Trial by trial: a nanobody against a nucleoid-associated protein from Rhodopirellula

The target is a nucleoid-associated protein from the bacterium Rhodopirellula sp.; proteins of this class bind bacterial DNA. The binder is a nanobody, a single antibody domain that reaches its target mainly through three loops, CDR1, CDR2 and CDR3. Residues are numbered sequentially along each chain shown, not by an antibody scheme. Every structure and every outcome here is computed, taken from a model's own judgement of the interface, and nothing has been measured.

Target sequence: MFKGLGNLGNIASMVGALQQLPDKMQELNERMKSERVNASSGCGTVHVSMNGVGHVEEVKIAGDLTGENLEHAIRDATNAAGAAAKQLYAEAMGQMARDMDLNLPGIDNILTNLTGGS

Starting binder sequence: QVQLVESGGGLVQAGGSLRLSCAASGSISSVNVMGWYRQAPGKQRELVAAIIFGSTIIYADSVKGRFTISRDNAKNTVYLQMNSLKPGDTAVYYCNLIQIGRYRADSYWGQGTQVTVSS

The two are predicted to dock like this:
Amino acid sequence: MFKGLGNLGNIASMVGALQQLPDKMQELNERMKSERVNASSGCGTVHVSMNGVGHVEEVKIAGDLTGENLEHAIRDATNAAGAAAKQLYAEAMGQMARDMDLNLPGIDNILTNLTGGS
Amino acid sequence: QVQLVESGGGLVQAGGSLRLSCAASGSISSVNVMGWYRQAPGKQRELVAAIIFGSTIIYADSVKGRFTISRDNAKNTVYLQMNSLKPGDTAVYYCNLIQIGRYRADSYWGQGTQVTVSS
């Protein structure tokens, strides 16, 4: 039995998906620049807004902390926002890979690990 | 930037063998796809073989069992061992690298190397 178009379609789909990565990554990054995450310090005093590519958009301090307590609260809120931004980007990358039908073992882990580095 | 340099093409009789090399130089991410495409006169460029993310290997059906792709990660060089060559394998063979960074991916092509298989 002839299996022509089925096999060719699978290879062509894989090739097309891989060759689309530069454009798809550009689209993803433009969307991530418009997405926002928010986090607060554990004490609730400092709030940080960050976009999906890690740019801090806003910092608000809603209290009278000073010195090391304020510095700790700023670090805490900023790190929490950074973690949320990394998670947002990783989820978007995973969804992009699924939408591109990249059926490779471990590809989700590979792509999301790219966004986990700093 | 990345540059790709192919070598190893030439003229060979049907049933013969050739080994192509593609050396990548420049700033290369550890997450990449390296592979070979070919284009015969009057036809579209088609995938021959690729190594995806350093581990997953794919082949076009027309070359399975005859061609073997391999890679030297230390040299960022990919090879294509072509055995049992047929006149239908005549084409310009291009090396391709797709590399994936944190916020971008890029695709690079070599200049191509001619493979001619005489009957």
């Amino acid at each position: 039995m002839f299996k022509g178009l089925g096999n060719l379609g699978n290879i062509a789909s894989m090739v097309g998906a891989l060759q689309q990565l530069p454009d798809k990554m550009q689209e993803l990054n433009e969307r991530m620049k418009s997405e926002r995450v928010n986090a607060s310090s554990g004490c609730g005093t400092v709030h940080v807004s960050m976009n999906g590519v890690g740019h801090v958009e806003e910092v608000k301090i809603a209290g009278d902390l000073t010195g090391e307590n304020l510095e700790h609260a700023i670090r805490d809120a900023t790190n929490a926002a950074g973690a949320a931004a990394k998670q947002l980007y990783a989820e978007a990358m995973g969804q992009m890979a699924r939408d591109m039908d990249l059926n490779l073992p471990g590809i989700d882990n590979i792509l999301t690990n790219l966004t986990g580095g700093s | 930037q990345v540059q790709l340099v192919e070598s190893g093409g030439g003229l060979v009789q049907a049933g013969g063998s050739l080994r192509l090399s593609c050396a990548a130089s420049g700033s290369i991410s550890s997450v990449n796809v390296m592979g070979w495409y070919r284009q015969a006169p009057g036809k579209q460029r088609e995938l021959v073989a690729a190594i995806i993310f350093g581990s997953t290997i794919i082949y076009a059906d027309s070359v399975k069992g005859r061609f073997t792709i391999s890679r030297d990660n230390a040299k960022n060089t990919v090879y294509l061992q072509m055995n049992s060559l047929k006149p239908g394998d005549t084409a310009v063979y291009y090396c391709n690298l797709i590399q994936i960074g944190r916020y971008r991916a890029d695709s690079y092509w070599g200049q191509g190397t001619q493979v001619t298989v005489s009957s």

The starting design sits on a largely greasy surface built mostly from target helices. In CDR1, binder Val31 rests on target Ile110 and Leu114. In CDR2, Ile52 meets target Leu18 and Leu104, while Phe53 covers Ile107 and Ile110. The framework helps too: Leu47 and Tyr37 lie against target Val15, and Tyr37 also hydrogen-bonds to target Gln19. CDR3 does much of the rest. Its Asn96 hydrogen-bonds to Gln19, Ile98 lies on Leu18 and Gln19, Ile100 fills in by Leu21 and Leu114, and Ala105 sits near Leu21, Pro22 and Met25. Tyr103 reaches a separate patch, packing against target Asn29, Val53 and Tyr89; its backbone hydrogen-bonds to Asn29 and its side chain to the backbone of Val53.

Trial 1 makes two substitutions, T56I in CDR2 and I100M in CDR3. Computed binding is essentially unchanged, so the starting design remains the best design so far. Thr56 has no steady target contact, and Ile56 gains one with Leu104. Met100 keeps Ile100's contacts with Leu21 and Leu114 and adds Leu111, but Tyr103 loses its side-chain hydrogen bond to Val53. One greasy side chain replaces another at position 100, which probably explains why the swap there is harmless.

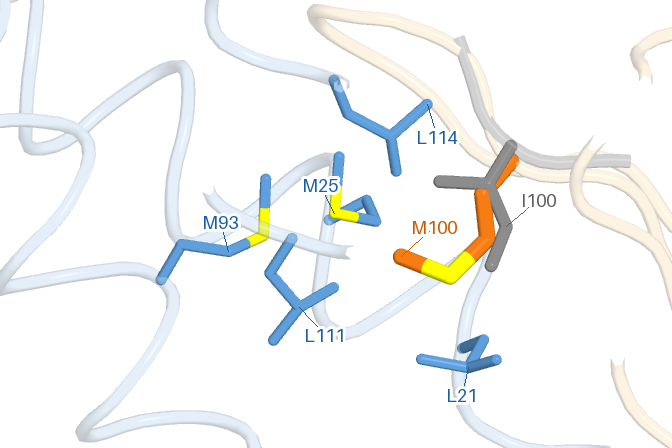
Close-up of I100M near target Leu21, Met25, Met93, Leu111 and Leu114, with the old side chain in gray, the new one in orange and the target's residues in blue. The close-ups each come from a single predicted structure, whose polar contacts are dashed; only those that persist from model to model count as bonds in the text.

Trial 2 combines I98F and I100R, both in CDR3. The pair is predicted to be tolerated, with no real gain or loss, and is not carried forward. The modelled pose differs, so the contacts cannot be compared one for one. Ile98 leaves Leu18 and Gln19, and Phe98 instead packs among Leu21, Pro22, Met25 and Leu114. Arg100 gives up Leu21, stays against Leu114 and hydrogen-bonds to the backbone of Asn113. Perhaps the large aromatic ring at 98 makes up for the greasy contact given up at 100.

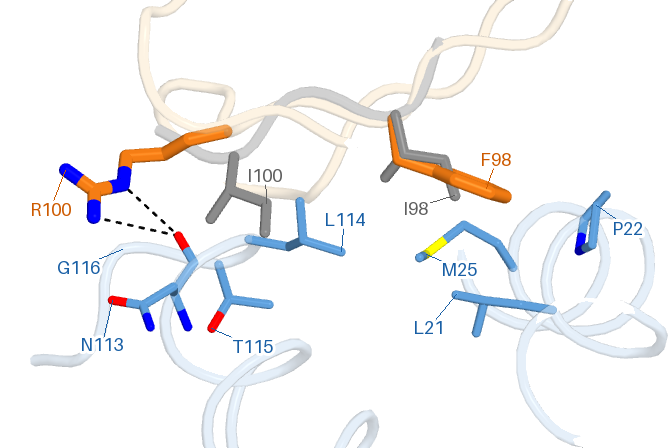
Close-up of I98F and I100R, with the old binder laid onto the new pose, near target Leu21, Pro22, Met25, Asn113, Leu114, Thr115 and Gly116.

Trial 3 pairs T56W in CDR2 with Y103V in CDR3. This version is predicted to bind worse, and the starting design stays in place. Trp56 gains packing on Leu104, Pro105 and Ile110. Val103, however, keeps only the backbone hydrogen bond to Asn29, losing the packing on Asn29, Val53 and Tyr89 and the side-chain hydrogen bond to Val53. Valine is small and has neither ring nor hydroxyl, so the loss at 103 likely outweighs the gain at 56, though the trial does not separate them.

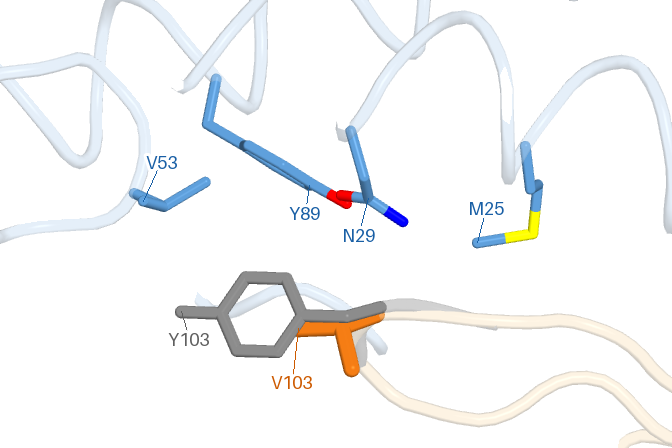
Close-up of Y103V near target Met25, Asn29, Val53 and Tyr89.

Trial 4 tests N96G and Y103S, both in CDR3. Predicted binding is weaker, and neither substitution is kept. Gly96 has no side chain with which to replace Asn96's hydrogen bond to Gln19. Ser103 only grazes Lys86, Tyr89 and Leu114, and the tyrosine's hydrogen bonds are gone. The pose shifts, and Tyr37 and Leu47 pick up new contacts around Leu18 and Gln19 that do not appear to compensate. Serine is probably too small to fill the tyrosine's place, but the blame may be shared with position 96.

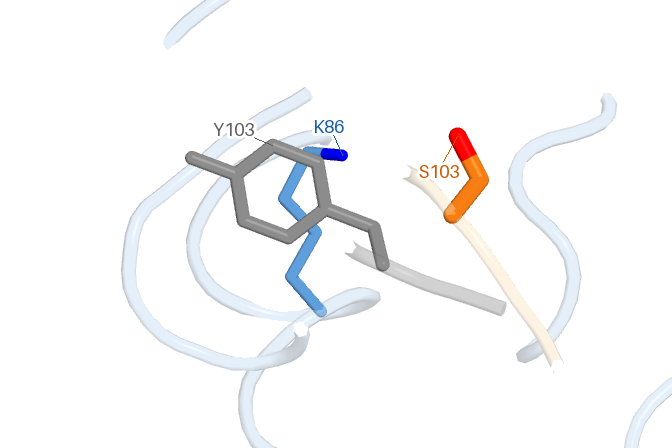
Close-up of Y103S, with the old binder laid onto the new pose, near target Lys86.

Trial 5 puts N96I together with Y103S. Again the design is predicted to bind worse, and the best design so far does not change. Ile96 trades the hydrogen bond to Gln19 for packing on Pro22, while Ser103 makes only slight contact with Val53 and Tyr89. The pose shifts once more, and Ile98 loses Leu18 and Gln19. A greasy side chain at 96 cannot make the polar contact that asparagine made, which may add to the cost of losing the tyrosine.

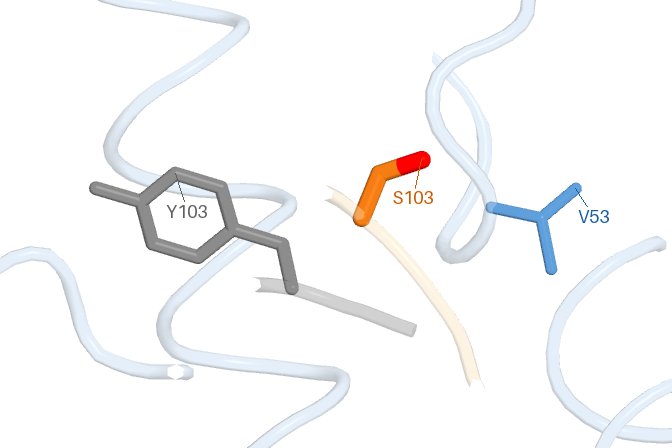
Close-up of Y103S, with the old binder laid onto the new pose, near target Val53.

Trial 6 changes CDR1 and CDR2 with V31I and F53L. Computed binding holds level, and the substitutions are set aside. Ile31 touches Ile110 only lightly and no longer packs on Leu114; Leu53 keeps Ile110 but gives up Ile107. Tyr103 also loses its side-chain hydrogen bond to Val53. Both new side chains are still greasy, which presumably suits this greasy patch well enough despite the thinner contact.

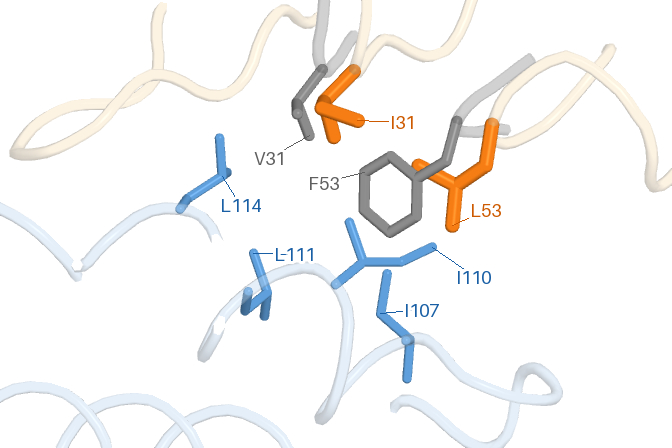
Close-up of V31I and F53L near target Ile107, Ile110, Leu111 and Leu114.

Trial 7 brings in D106Y and S107K at the end of CDR3. The pair is predicted to be neutral, and the starting design still leads. Position 106 brushes Pro22 with either side chain. Ser107 has only slight contact with Gln19 and Pro22, whereas Lys107 hydrogen-bonds to the backbone of Gln19. Elsewhere Ile58 gains Val15, but Tyr103 loses its packing on Asn29 and Val53 and its side-chain hydrogen bond. The new polar contact at 107 may offset part of that loss.

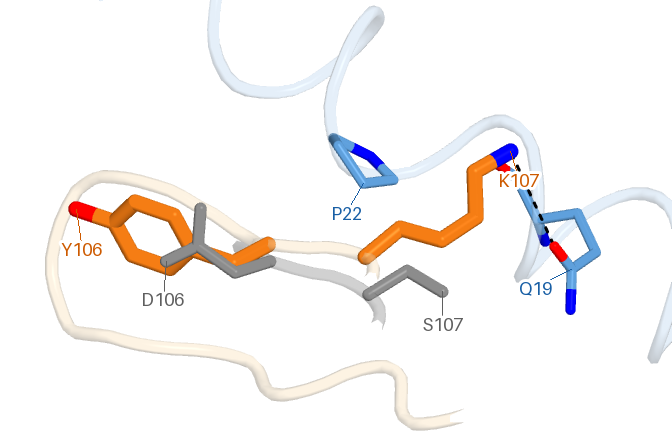
Close-up of D106Y and S107K near target Gln19 and Pro22.

Trial 8 tries G101V and R104M in CDR3. Together they are predicted to be damaging and are dropped. Gly101 has only faint contact with Met25 and Leu114, and Val101 has none that is steady; position 104 grazes Met25 and Asn29 before and after. Tyr103 again loses Val53. Valine's added bulk might disturb the loop, but trial 7 lost similar tyrosine contacts without a penalty, so the contacts do not fully explain this result.

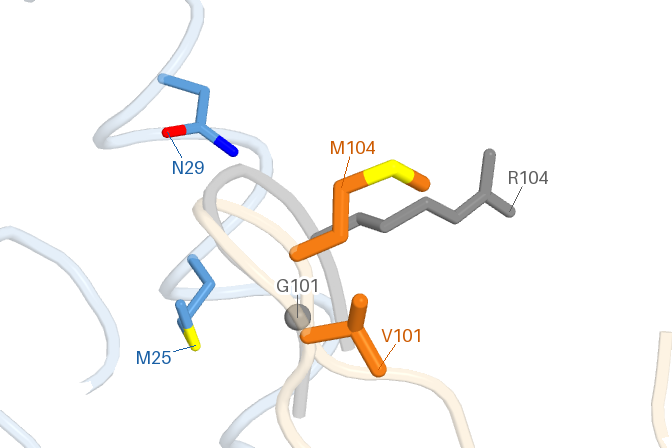
Close-up of G101V and R104M near target Met25 and Asn29.

Trial 9 joins I58T in CDR2 to G101A in CDR3. This design is predicted to bind better, so it becomes the best design so far, and both substitutions are carried forward. Ile58 has no steady contact, while Thr58 packs on target Ile11. Nearby, Leu47 gains Ala12 and Ile52 gains Val15. Ala101 still only grazes Met25 and Leu114, and Tyr103 no longer packs on Asn29. The smaller threonine may let its neighbours settle closer to the helix, but the trial cannot assign the gain to either substitution.

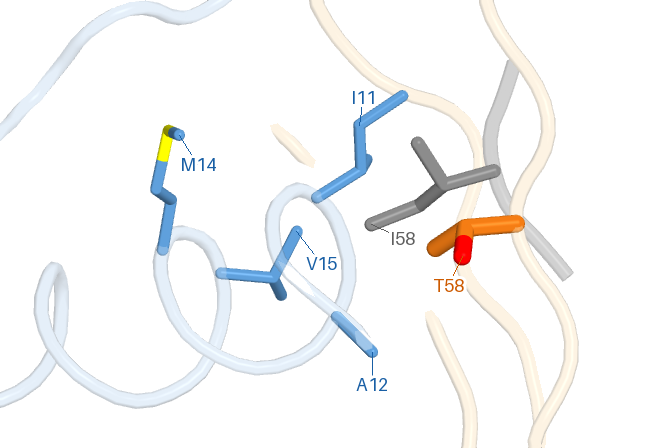
Close-up of I58T near target Ile11, Ala12, Met14 and Val15.

Trial 10 adds Q99D and R102P, both in CDR3. Computed binding goes up again; both substitutions are kept, and this becomes the best design so far. Position 99 has no steady target contact before or after. Arg102 barely meets Leu114, whereas Pro102 packs on it, and the neighbouring Tyr103 gains Thr115. Phe53 loses Leu104. A compact, greasy proline plausibly suits Leu114 better than a charged arginine, though Q99D could contribute in ways the contacts do not show.

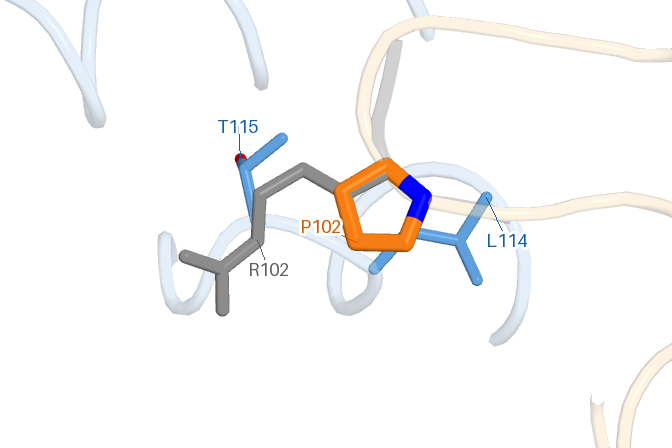
Close-up of R102P near target Leu114 and Thr115.

Trial 11 introduces T56R in CDR2 and S107K in CDR3. The result is a draw by prediction, and the best design so far stays. Thr56 now packs on Ile11 and Leu104; Arg56 keeps Leu104 and hydrogen-bonds to the backbone of Pro105. Ser107 now hydrogen-bonds to Gln19, and Lys107 does so as well, adding a bond to that residue's backbone. The added polar contacts seem to bring no net advantage, perhaps because they replace contacts that already serve.

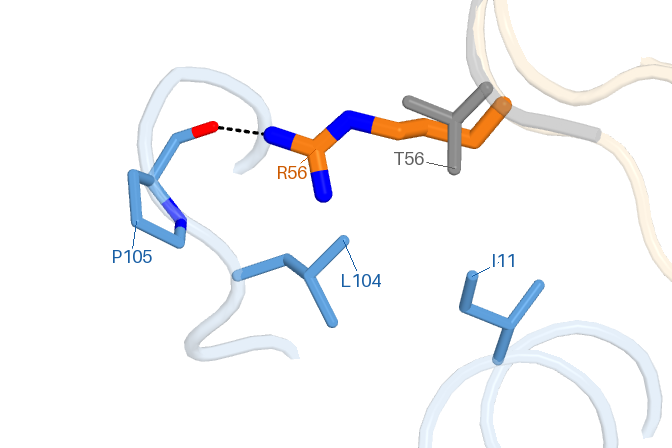
Close-up of T56R near target Ile11, Leu104 and Pro105.

Trial 12 places T56I alongside Y103G. It is predicted to bind worse and is not adopted. Ile56 moves its packing from Ile11 and Leu104 to Pro105. Gly103 loses the packing on Val53, Tyr89 and Thr115 and the bond to Asn29, leaving a backbone-to-backbone hydrogen bond with Leu114 in a different pose. Glycine has no side chain to fill the tyrosine's patch, which is the likelier source of the loss.

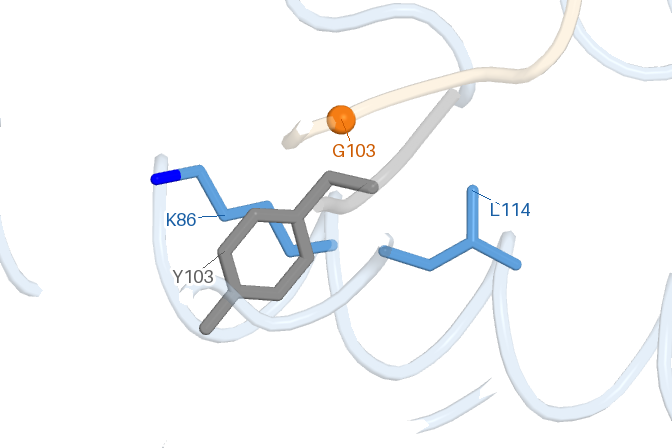
Close-up of Y103G, with the old binder laid onto the new pose, near target Lys86 and Leu114.

Trial 13 sets V31I beside T56R. Predicted binding barely moves, and nothing is carried forward. Ile31 holds on to Ile110 but loses Leu114. Arg56 exchanges its packing on Ile11 and Leu104 for a hydrogen bond to the backbone of Pro105. Valine and isoleucine are close in character, and the arginine's polar contact may stand in for the packing it gives up.

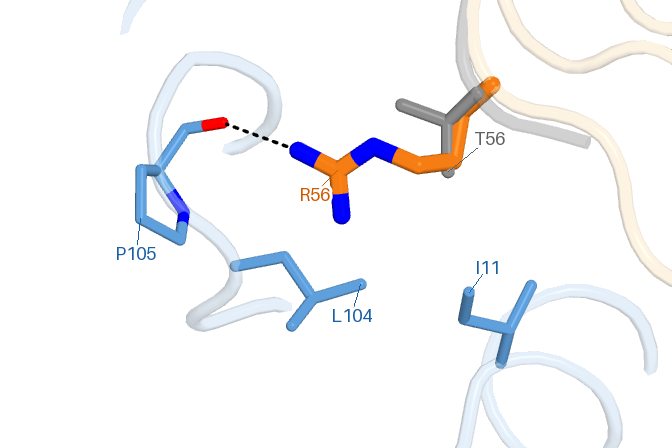
Close-up of T56R near target Ile11, Leu104 and Pro105.

Trial 14 makes N96D and D106E, both in CDR3. These are predicted to be tolerated, without a gain that would displace the best design so far. Asp96 keeps the hydrogen bond to Gln19, and position 106 still only brushes Pro22. Ser107 loses its own bond to Gln19. Aspartate is polar and nearly the same size as asparagine, which likely explains why it can take over here.

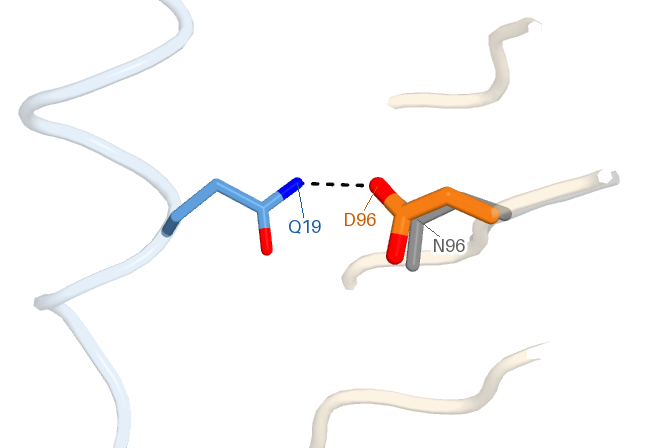
Close-up of N96D near target Gln19.

Trial 15 couples F53G in CDR2 with D106I in CDR3. The design is predicted to bind worse, and both are left out. Phe53 covers Ile107 and Ile110, and Gly53 has no steady contact at all. Ile106 merely brushes Pro22, as the aspartate does, and Tyr103 loses Thr115. Removing a large greasy side chain from a greasy patch is the probable cause, although D106I came with it.

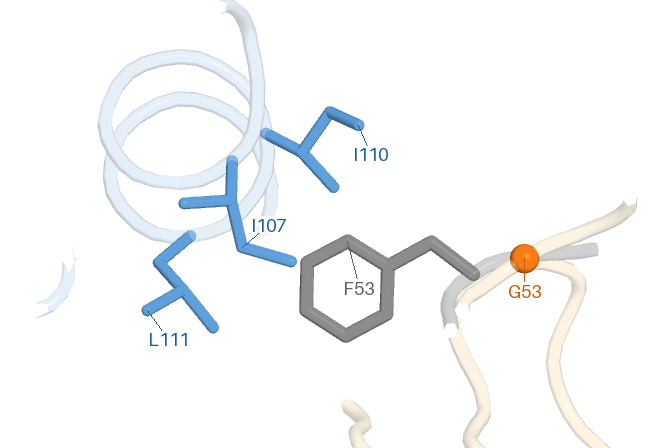
Close-up of F53G near target Ile107, Ile110 and Leu111.

Trial 16 tests V33L in CDR1 with Y103P in CDR3. Predicted binding is far weaker, and the best design so far stands. Leu33 packs on Val15 and Leu18, where Val33 has only light contact with Leu18. Pro103 keeps the backbone hydrogen bond to Asn29 but loses Val53, Tyr89 and Thr115. Proline lacks tyrosine's aromatic ring and reach, a likely reason for the drop, though V33L may share in it.

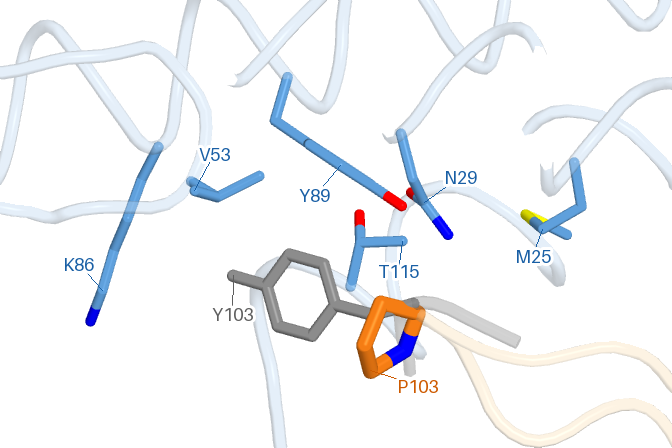
Close-up of Y103P near target Met25, Asn29, Val53, Lys86, Tyr89 and Thr115.

Trial 17 combines T58V in CDR2 with I98Y in CDR3. Computed binding falls steeply, and neither is kept. Val58 swaps Ile11 for Met14, Val15 and Leu18, while Tyr98 leaves Leu18 and Gln19 for Leu21 and Met25. The pose shifts, and Val31 loses Leu114. The bulkier, more polar tyrosine may fit poorly where isoleucine sits, but the new packing looks respectable, and the contacts do not account for so large a drop.

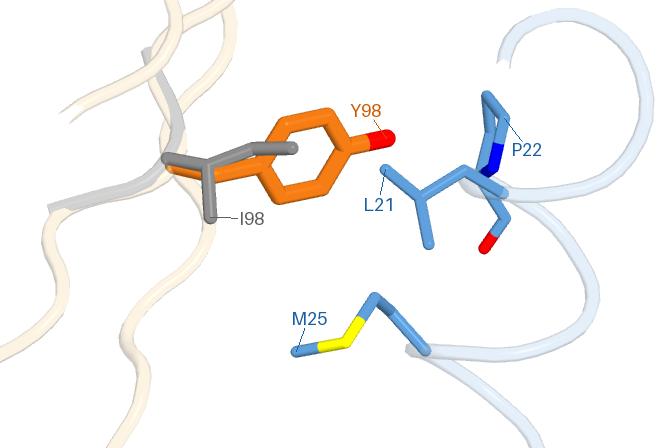
Close-up of I98Y, with the old binder laid onto the new pose, near target Leu21, Pro22 and Met25.

Trial 18 alters neighbours in CDR3 with P102V and Y103L. The pair is predicted to be severely damaging, and the best design so far is retained. Val102 still packs on Leu114. Leu103 keeps the backbone bond to Asn29 and the packing on Val53 and Tyr89, losing only Thr115. Leucine has no aromatic ring or hydroxyl, which may matter, but the surviving contacts leave much of the fall unexplained.

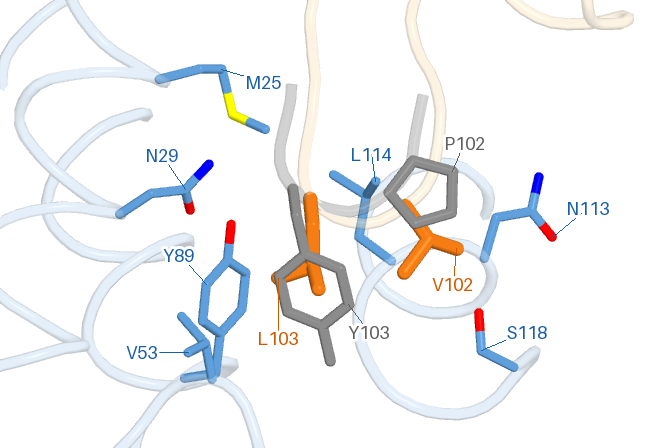
Close-up of P102V and Y103L near target Asn29, Val53, Tyr89, Asn113, Leu114 and Ser118, with Met25 also drawn.

The overall best is therefore the design from trial 10, which carries I58T, G101A, Q99D and R102P. It is predicted to bind far better than the starting design, and its modelled interface is confident.

Final binder sequence: QVQLVESGGGLVQAGGSLRLSCAASGSISSVNVMGWYRQAPGKQRELVAAIIFGSTITYADSVKGRFTISRDNAKNTVYLQMNSLKPGDTAVYYCNLIDIAPYRADSYWGQGTQVTVSS

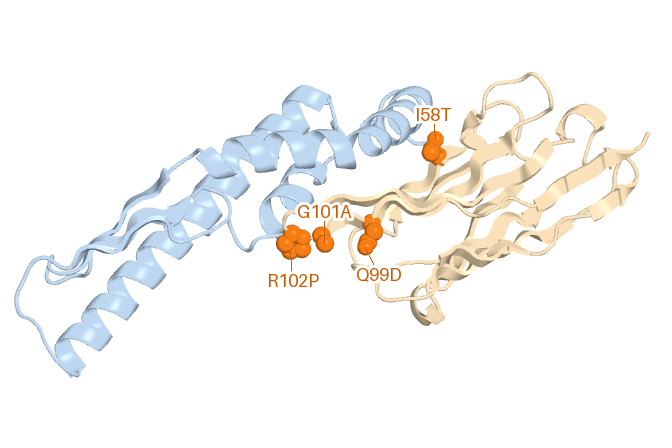
The whole final complex, with the target in pale blue, the binder in pale orange and the side chains that differ from the start as orange spheres.

What this target wants, as far as the predictions go, is a greasy binder face with a few well-placed polar contacts. They most consistently favor tyrosine at 103, set against target Val53, Tyr89 and Thr115: valine, serine, glycine, proline and leucine all come out worse there, though always with a second substitution. At 53 they favor a large greasy side chain over Ile107 and Ile110; leucine is tolerated, while glycine appears costly. Position 31 accepts valine or isoleucine near Ile110. Position 100 takes isoleucine or methionine by Leu21, and even arginine when the pose changes. At 98, isoleucine is the safer choice, since tyrosine arrives with a large loss, though phenylalanine is tolerated in another pose. Position 96 calls for a small polar side chain that can hydrogen-bond to Gln19, either asparagine or aspartate; glycine and isoleucine are doubtful, having been tried only alongside the loss of Tyr103. Threonine at 58 and proline at 102 belong to the improved designs, near Ile11 and Leu114, but their separate contributions are unproven. Positions 56 and 107 look permissive, with arginine and lysine respectively giving no predicted gain. The predictions advise against shrinking the side chains at 53 and 103, and against giving up Tyr103 in exchange for extra contact elsewhere.